A miniprotein binder for a Kribbella resolvase-like protein

The target was a resolvase-like protein from Kribbella, or possibly one domain of it. Its site was largely helical, a patch of aromatic and aliphatic side chains bordered by charged ones. All structures and binding effects described here were predicted by computer, and none was measured.

Target sequence: MTDYGLRTPTDRREQVELPRAYAYLCEDLLVCRSEVNRTKERLARFAASSNLELAAVFVGQDTRSTAGFGRLFEAVVRDEVKVVLVPSVLHLMVLGSPRRIKEYFEAATEARIITMP

Starting binder sequence: MSLIEEMIELLEKAEEKLESGDKSYIKIFIENFEKFLKEYKELRKKRKYYFDGFLLLLIPILYRAYREIKKTGKFTSFSKNHFKALLRMLRKLK

This is the structural model for those sequences.
């Protein structure tokens, strides 16, 4: 047994390159800077375990600001990214209704928002 | 909301013309978008327009795309992709 809980590099699919993913988080929902860093690590580990390249993390300051989420939206459309990771649906409360925001974002961009377990 | 419906009609016409390459439509688009922005500003000034959060997200993006079209006289790949995305989003707001 050569794999003590680790996957070998050769278990990748036949795809030429990994699909890119972006992530979004709202900083105000996290207690401190170290929790922000840990959350970014969790997002990166989830992307890796899902065979995705986490190419960027977009950070909104709070749930009342649209600027960070707007930058995510523009980047997803520009770069044709198909997957967006968020730590939980609460981070989509930037416009007050996480389920509506998820639905509209996915329709507009044709990307999928995936929440962390 | 008639303001969102007006923008949907504008963007549907623009999407149609983007595929045909009709340069004459650029002038029509600019004039209609300027009318939309004027109406939006008037509603905001009078505080009679309830701002849906998605509209607040869309207006800066639409303004940037409009500025680029006005400057360049063409629908760039950036504006084309963003107009298609915005049209899909606006249809959900309807």
């Amino acid at each position: 047994m050569t794999d003590y809980g680790l996957r070998t590099p050769t278990d990748r699919r036949e795809q030429v390159e990994l699909p890119r993913a972006y992530a979004y988080l709202c900083e105000d929902l996290l207690v401190c800077r170290s929790e922000v860093n840990r959350t970014k690590e969790r997002l990166a580990r989830f992307a890796a375990s899902s065979n995705l390249e986490l190419a960027a993390v977009f950070v909104g300051q709070d749930t009342r600001s649209t600027a960070g989420f707007g930058r995510l939206f523009e980047a997803v459309v520009r770069d044709e990214v198909k997957v967006v990771l968020v730590p939980s649906v609460l981070h989509l409360m930037v416009l007050g209704s996480p389920r509506r925001i998820k639905e509209y974002f996915e329709a507009a961009t044709e990307a999928r928002i995936i929440t962390m377990p | 909301m008639s303001l969102i419906e007006e923008m949907i009609e504008l963007l549907e016409k623009a999407e149609e013309k983007l595929e045909s390459g009709d340069k004459s439509y650029i002038k029509i688009f600019i004039e209609n978008f300027e009318k939309f922005l004027k109406e939006y500003k008037e509603l905001r000034k009078k505080r009679k327009y309830y701002f849906d959060g998605f509209l607040l997200l869309l207006i800066p993006i639409l303004y940037r795309a409009y500025r680029e079209i006005k400057k360049t006289g063409k629908f760039t790949s950036f504006s084309k992709n963003h107009f298609k995305a915005l049209l899909r989003m606006l249809r959900k707001l309807k």

The 94-residue binder used its third and fourth helices to cover a target surface that included Phe69, Phe73, Glu74, Val77, Tyr104 and Ala108. Each trial mutated the best binder so far, called the parent sequence, and was compared with it.

The first trial changed histidine 82 to asparagine and alanine 85 to isoleucine in the fourth helix. His82 had hydrogen-bonded to the backbone of target Glu74 and rested against Glu74, Val77 and Arg78, while Ala85 touched Val77. The variant was predicted to bind far less avidly than the parent sequence. No reliable complex emerged, perhaps because asparagine covered less surface or isoleucine crowded the interface.

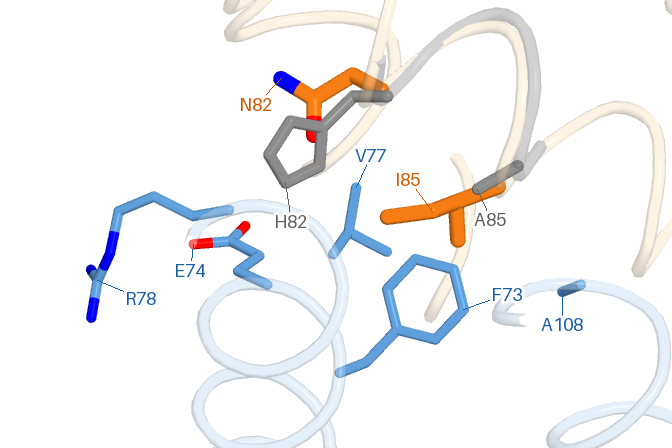
Ile85 and Asn82 overlaid on the parent pose near target Glu74 and Val77, with old side chains gray, new ones orange and target residues blue. The close-ups each come from a single predicted structure, whose polar contacts are dashed; only those that persist from model to model count as bonds in the text.

Asparagine 81 to valine was paired with arginine 88 to tryptophan. Asn81 had grazed target Val77 and Glu80, whereas Arg88 hydrogen-bonded to the backbone of Ala107 and Ala108 and lay against Glu110. With these mutations, the modelled interaction was severely undermined and its geometry uncertain. Tryptophan probably could not reproduce arginine's multiple hydrogen bonds.

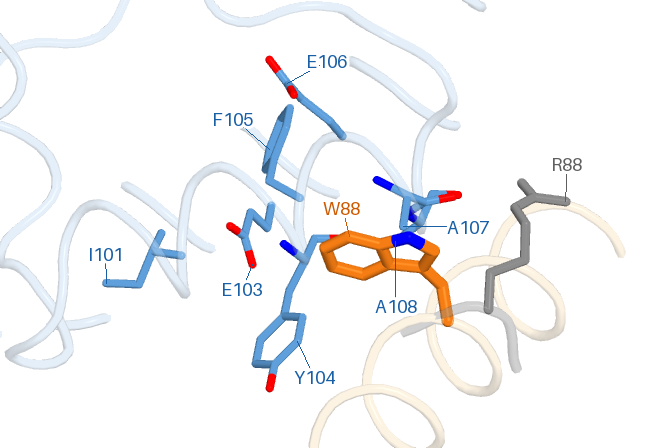
Trp88 overlaid on the parent pose near target Ala107 and Ala108.

Trial 3 combined glycine 53 to isoleucine, phenylalanine 54 to tyrosine and arginine 88 to leucine. Gly53 had brushed target Leu95, and Phe54, in the third helix, lay against Arg100, Ile101 and Tyr104. Once all three mutations were present, predicted affinity was much lower. No dependable arrangement was found; added bulk, a buried hydroxyl or the loss of Arg88's backbone bonds could each have contributed.

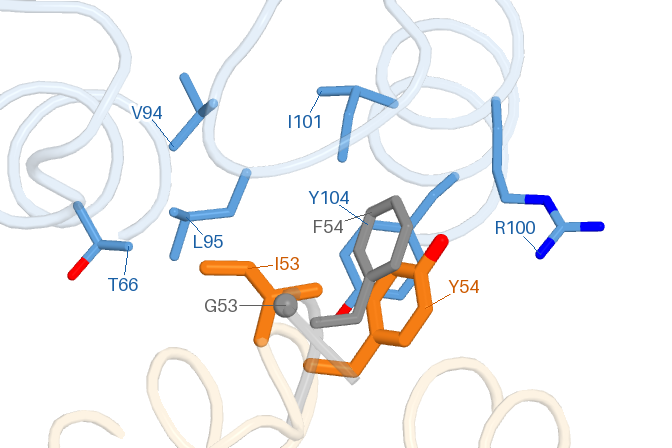
Ile53 and Tyr54 near target Leu95, Ile101 and Tyr104.

Next came asparagine 81 to lysine and leucine 93 to methionine, the latter at a fourth-helix contact with target Tyr104. In silico, the pair raised affinity, and it entered the parent sequence. Lys81 formed a salt bridge with target Glu80 and a hydrogen bond to the Arg78 backbone, Met93 kept the Tyr104 contact, and binder Ala85 gained one with target Ala108. Lysine's reach and charge offered a plausible explanation, although its effect was not isolated.

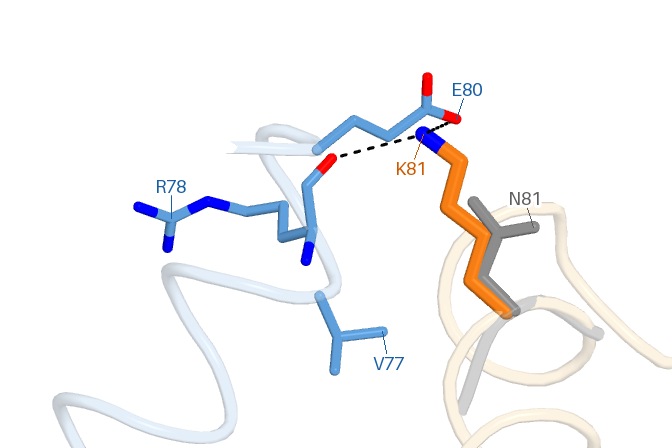
Lys81 beside target Val77, Arg78 and Glu80.

Lysine 81 to proline and arginine 88 to threonine replaced the partners of target Glu80 and of the Ala107 and Ala108 backbone. This variant was expected to bind far less avidly, and it could not be placed reliably. Proline tends to break helices, and threonine was probably too short to substitute for arginine.

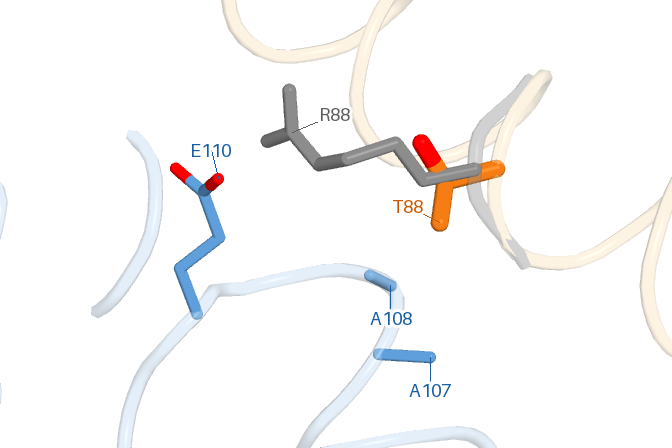
Thr88 overlaid on the parent pose near target Ala107, Ala108 and Glu110.

Trial 6 changed lysine 81 to methionine and methionine 89 to phenylalanine, a fourth-helix position that had touched target Phe73 and Ala108. The mutations greatly weakened the computed interaction, leaving no credible binding mode. Methionine could not form Lys81's salt bridge, and a rigid ring may have been too large at position 89.

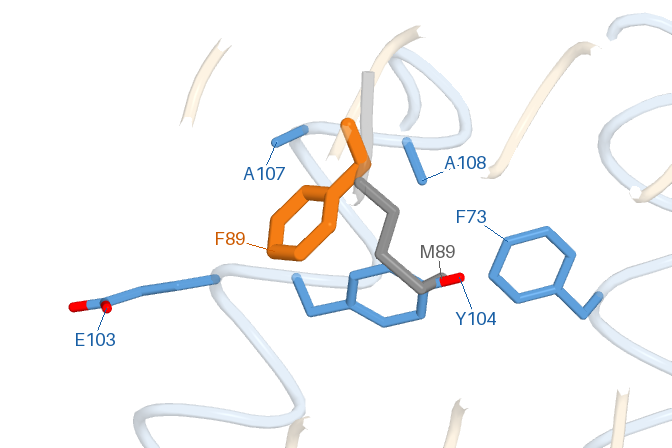
Phe89 near target Phe73, Tyr104 and Ala108.

Histidine 82 to aspartate and arginine 88 to methionine altered the residues bonded to the target backbone at Glu74 and at Ala107 and Ala108. With both in place, predicted affinity was far lower and the complex poorly defined. Aspartate may have been repelled by target Glu74, while methionine lacked arginine's hydrogen-bond donors.

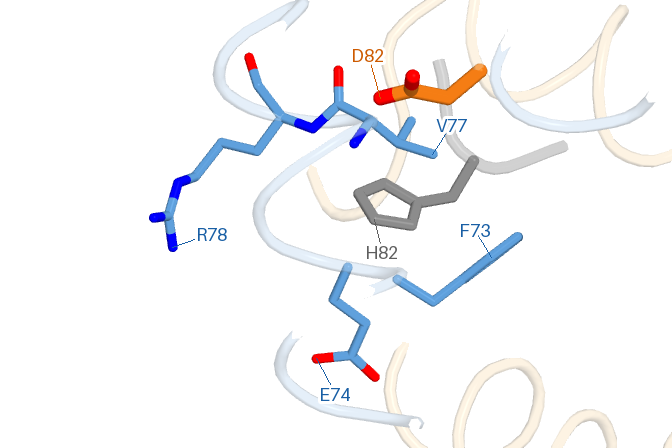
Asp82 overlaid on the parent pose near target Glu74 and Arg78.

Trial 8 introduced leucine 57 to proline, phenylalanine 78 to leucine and lysine 81 to valine. Leu57, in the third helix, had rested on target Phe69, Phe78 had no consistent partner, and Lys81 bridged to Glu80. In silico, affinity fell sharply and no trustworthy pose remained. Proline may have distorted the helix, compounding the loss of the lysine.

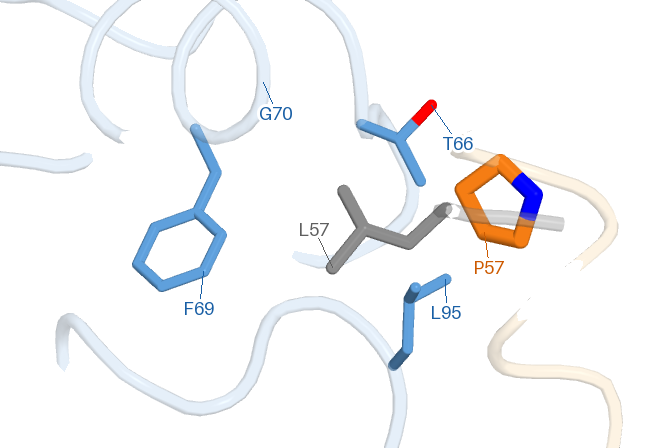
Pro57 overlaid on the parent pose near target Phe69 and Leu95.

The same contacts with target Phe69 and Glu80 were tested by leucine 57 to glutamine and lysine 81 to phenylalanine. The variant was judged likely to bind far less avidly, with its placement unresolved. The mutations seemed to invert the chemistry of the site, offering a polar group to an aromatic ring and a ring to an acid.

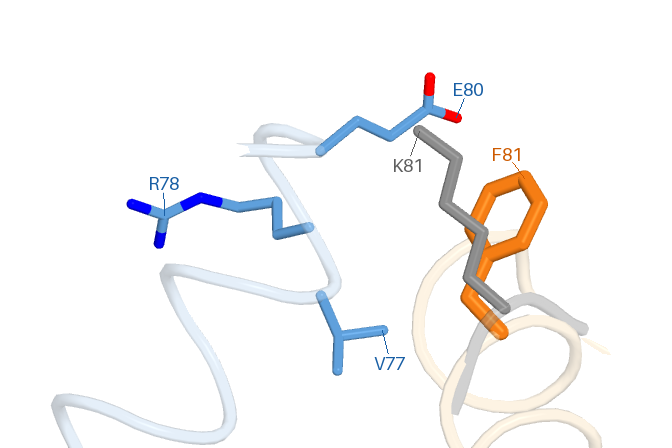
Phe81 overlaid on the parent pose near target Val77 and Glu80.

Lysine 81 to arginine, histidine 82 to asparagine and alanine 85 to lysine altered the fourth helix where it met target Glu80, Glu74, Val77 and Ala108. The modelled interaction was badly undermined, and no convincing complex formed. Because arginine retained the positive charge, the likelier causes were the shorter Asn82 or a long, charged Lys85 in a tight nonpolar space.

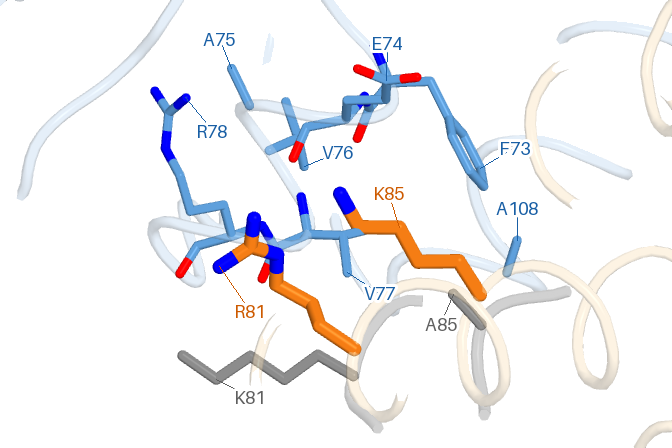
Arg81 and Lys85 overlaid on the parent pose near target Val77, Arg78 and Ala108.

Trial 11 combined arginine 64 to glutamate, lysine 81 to asparagine and leucine 86 to tyrosine. Arg64, in the third helix, had formed a salt bridge with target Glu74, Lys81 another with Glu80, and Leu86 touched Phe73. Once these were replaced, computed affinity was much lower and the orientation uncertain. The starting binder had accommodated Asn81, so suspicion fell mainly on charge repulsion from Glu64 or crowding by Tyr86.

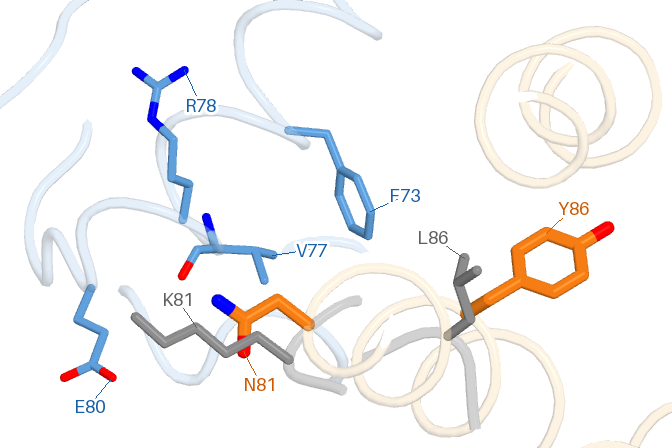
Asn81 and Tyr86 overlaid on the parent pose near target Phe73 and Glu80.

Arginine 64 to lysine and histidine 82 to lysine changed two partners of target Glu74. In silico, affinity rose, and both mutations were carried forward. Each lysine formed a salt bridge with Glu74, although the histidine's other contacts and that of binder Ala85 with target Val77 disappeared. A second positive charge probably suited this acid, consistent with the poor predictions for variants carrying asparagine or aspartate at position 82.

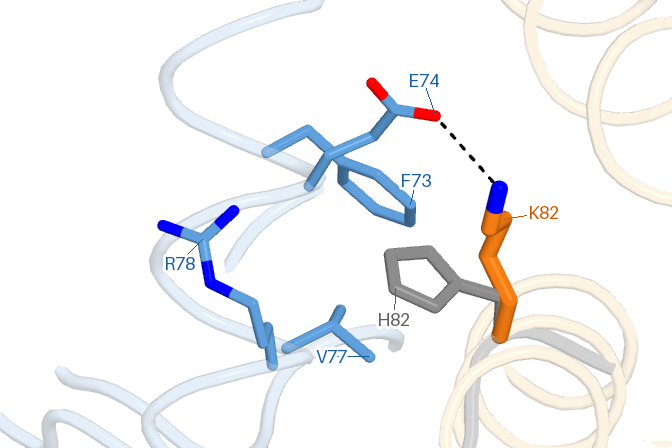
Lys82 beside target Phe73, Glu74, Val77 and Arg78.

Arginine 47 to lysine, in a loop, and proline 60 to glutamate, in the third helix, replaced residues without stable target contacts. The variant was expected to bind about as well as the parent sequence, which was retained. Glu60 hydrogen-bonded to target Thr66, but this apparently added little.

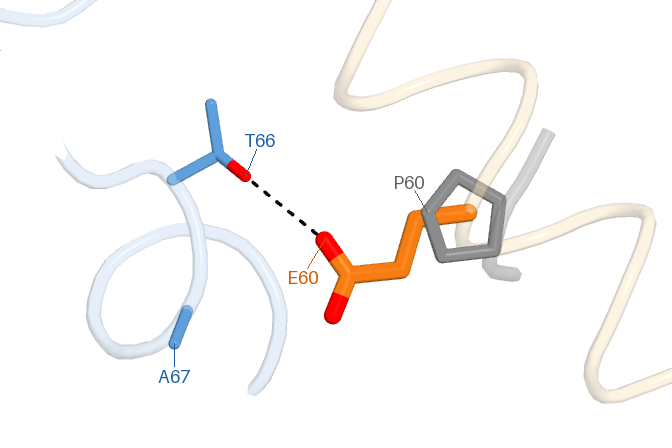
Glu60 near target Thr66 and Ala67.

Trial 14 brought together leucine 57 to phenylalanine, proline 60 to glutamate and methionine 89 to alanine. Leu57 had contacted target Thr66 and Phe69, Pro60 had no steady partner, and Met89 touched Phe73, Tyr104 and Ala108. These mutations reinforced the predicted interaction and joined the parent sequence. Phe57 spread across target Phe69, Gly70, Phe73 and Leu95, Glu60 bonded to Thr66, and Ala89 touched only Ala108. Binder Lys81 gained contact with target Val77, while binder Leu86 left Phe73. Since Glu60 had made little difference before, the gain probably came from the broader ring, the smaller residue at 89, or both.

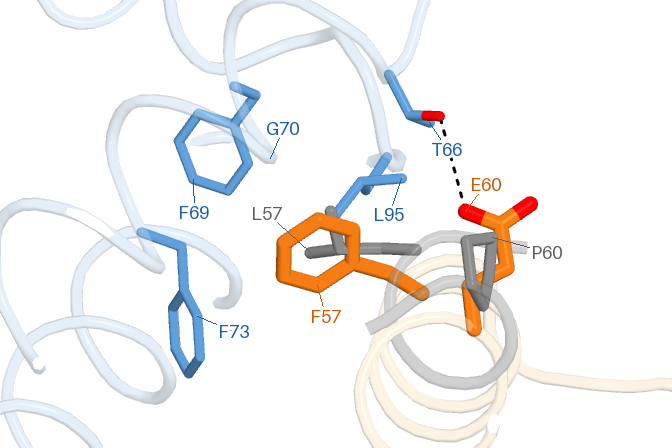
Phe57 and Glu60 near target Thr66, Phe69, Phe73 and Leu95.

Phenylalanine 33 to histidine, in the second helix, accompanied leucine 86 to phenylalanine; neither original residue was in steady contact with the target. With both present, predicted affinity was lower. Phe86 reached target Phe73, but binder Ile61 and Phe78 lost contact with target Glu74, and Phe78 with Arg78 too. The ring may have displaced its neighbors, or His33 may have disturbed the binder's fold.

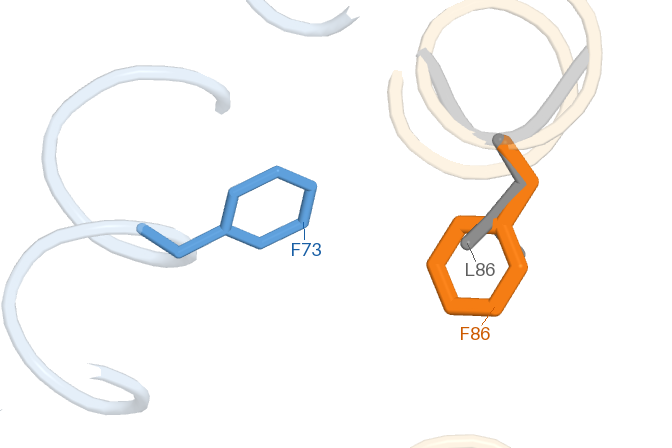
Phe86 beside target Phe73.

Trial 16 changed aspartate 52 to serine, phenylalanine 75 to serine and phenylalanine 78 to leucine. Asp52, in a loop, had bridged to target Arg100, Phe75 had no regular partner, and Phe78 now lay against Glu74 and Arg78. In silico, affinity was essentially unaltered, and the mutations were not kept. None of the new residues engaged the target steadily. Binder Leu86 regained target Phe73, while Ile61 lost Glu74 and Lys81 lost Val77, suggesting that the surrendered contacts were minor or offset.

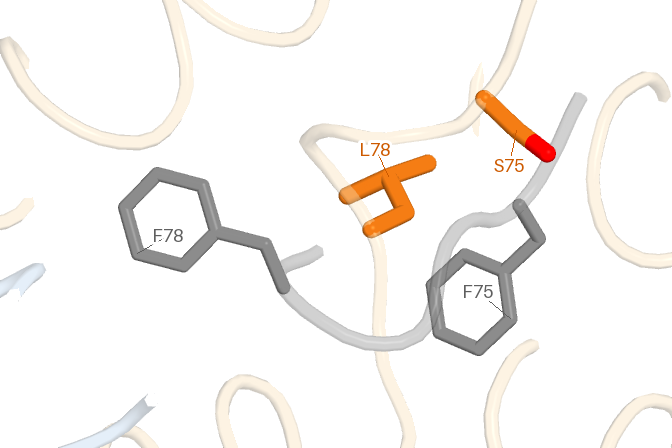
Ser75 and Leu78 with the old binder overlaid on the new pose and no target residue close enough to draw.

Threonine 72 to asparagine, away from the interface, was paired with lysine 92 to alanine. Lys92 had lain along target Tyr104 and Ala107 and formed a salt bridge with Glu103. The variant was predicted to bind about as well as the parent sequence and was not adopted. Ala92 only skimmed Tyr104 and Ala107, and binder Glu68 approached the like-charged target Glu74. The contacts did not explain this tolerance.

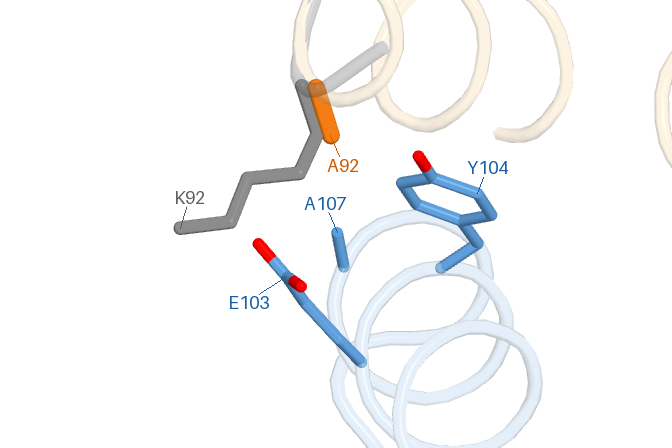
Ala92 near target Glu103, Tyr104 and Ala107.

The best design was therefore that of trial 14, with a confidently modelled interface and far better predicted binding than the starting binder. It carried Phe57, Glu60, Lys64, Lys81, Lys82, Ala89 and Met93.

Final binder sequence: MSLIEEMIELLEKAEEKLESGDKSYIKIFIENFEKFLKEYKELRKKRKYYFDGFLLFLIEILYKAYREIKKTGKFTSFSKKKFKALLRALRKMK

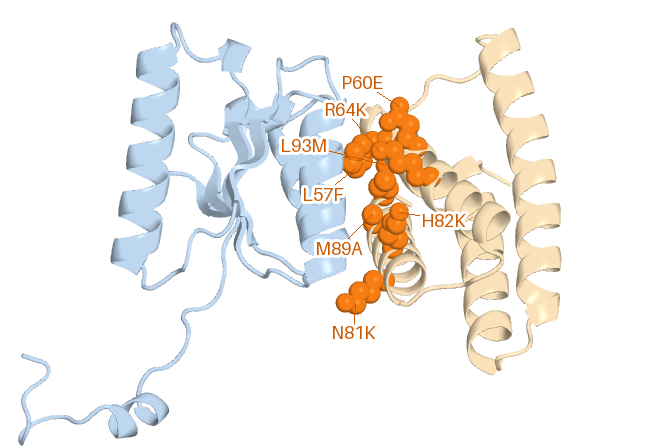
The final complex, with the target pale blue, the binder pale orange and side chains differing from the start as orange spheres.

Although no mutation was tested alone, the predictions favored a nonpolar center bordered by positive charges. The center comprised binder Phe57 and Ile61 against target Phe73, binder Phe54 and Met93 against target Tyr104, and small residues at 85 and 89 facing target Ala108. Around it, the models favored lysines at 81 and 82 for target Glu80 and Glu74, a basic residue at 64, and Arg88 bonded to the target backbone at Ala107 and Ala108. The salt bridges of binder Asp52 and Lys92 appeared dispensable. The predictions argued against acids facing target Glu74, new prolines in the binding helices, bulky residues at 85 and 89, aromatic rings at 86, and replacement of Arg88.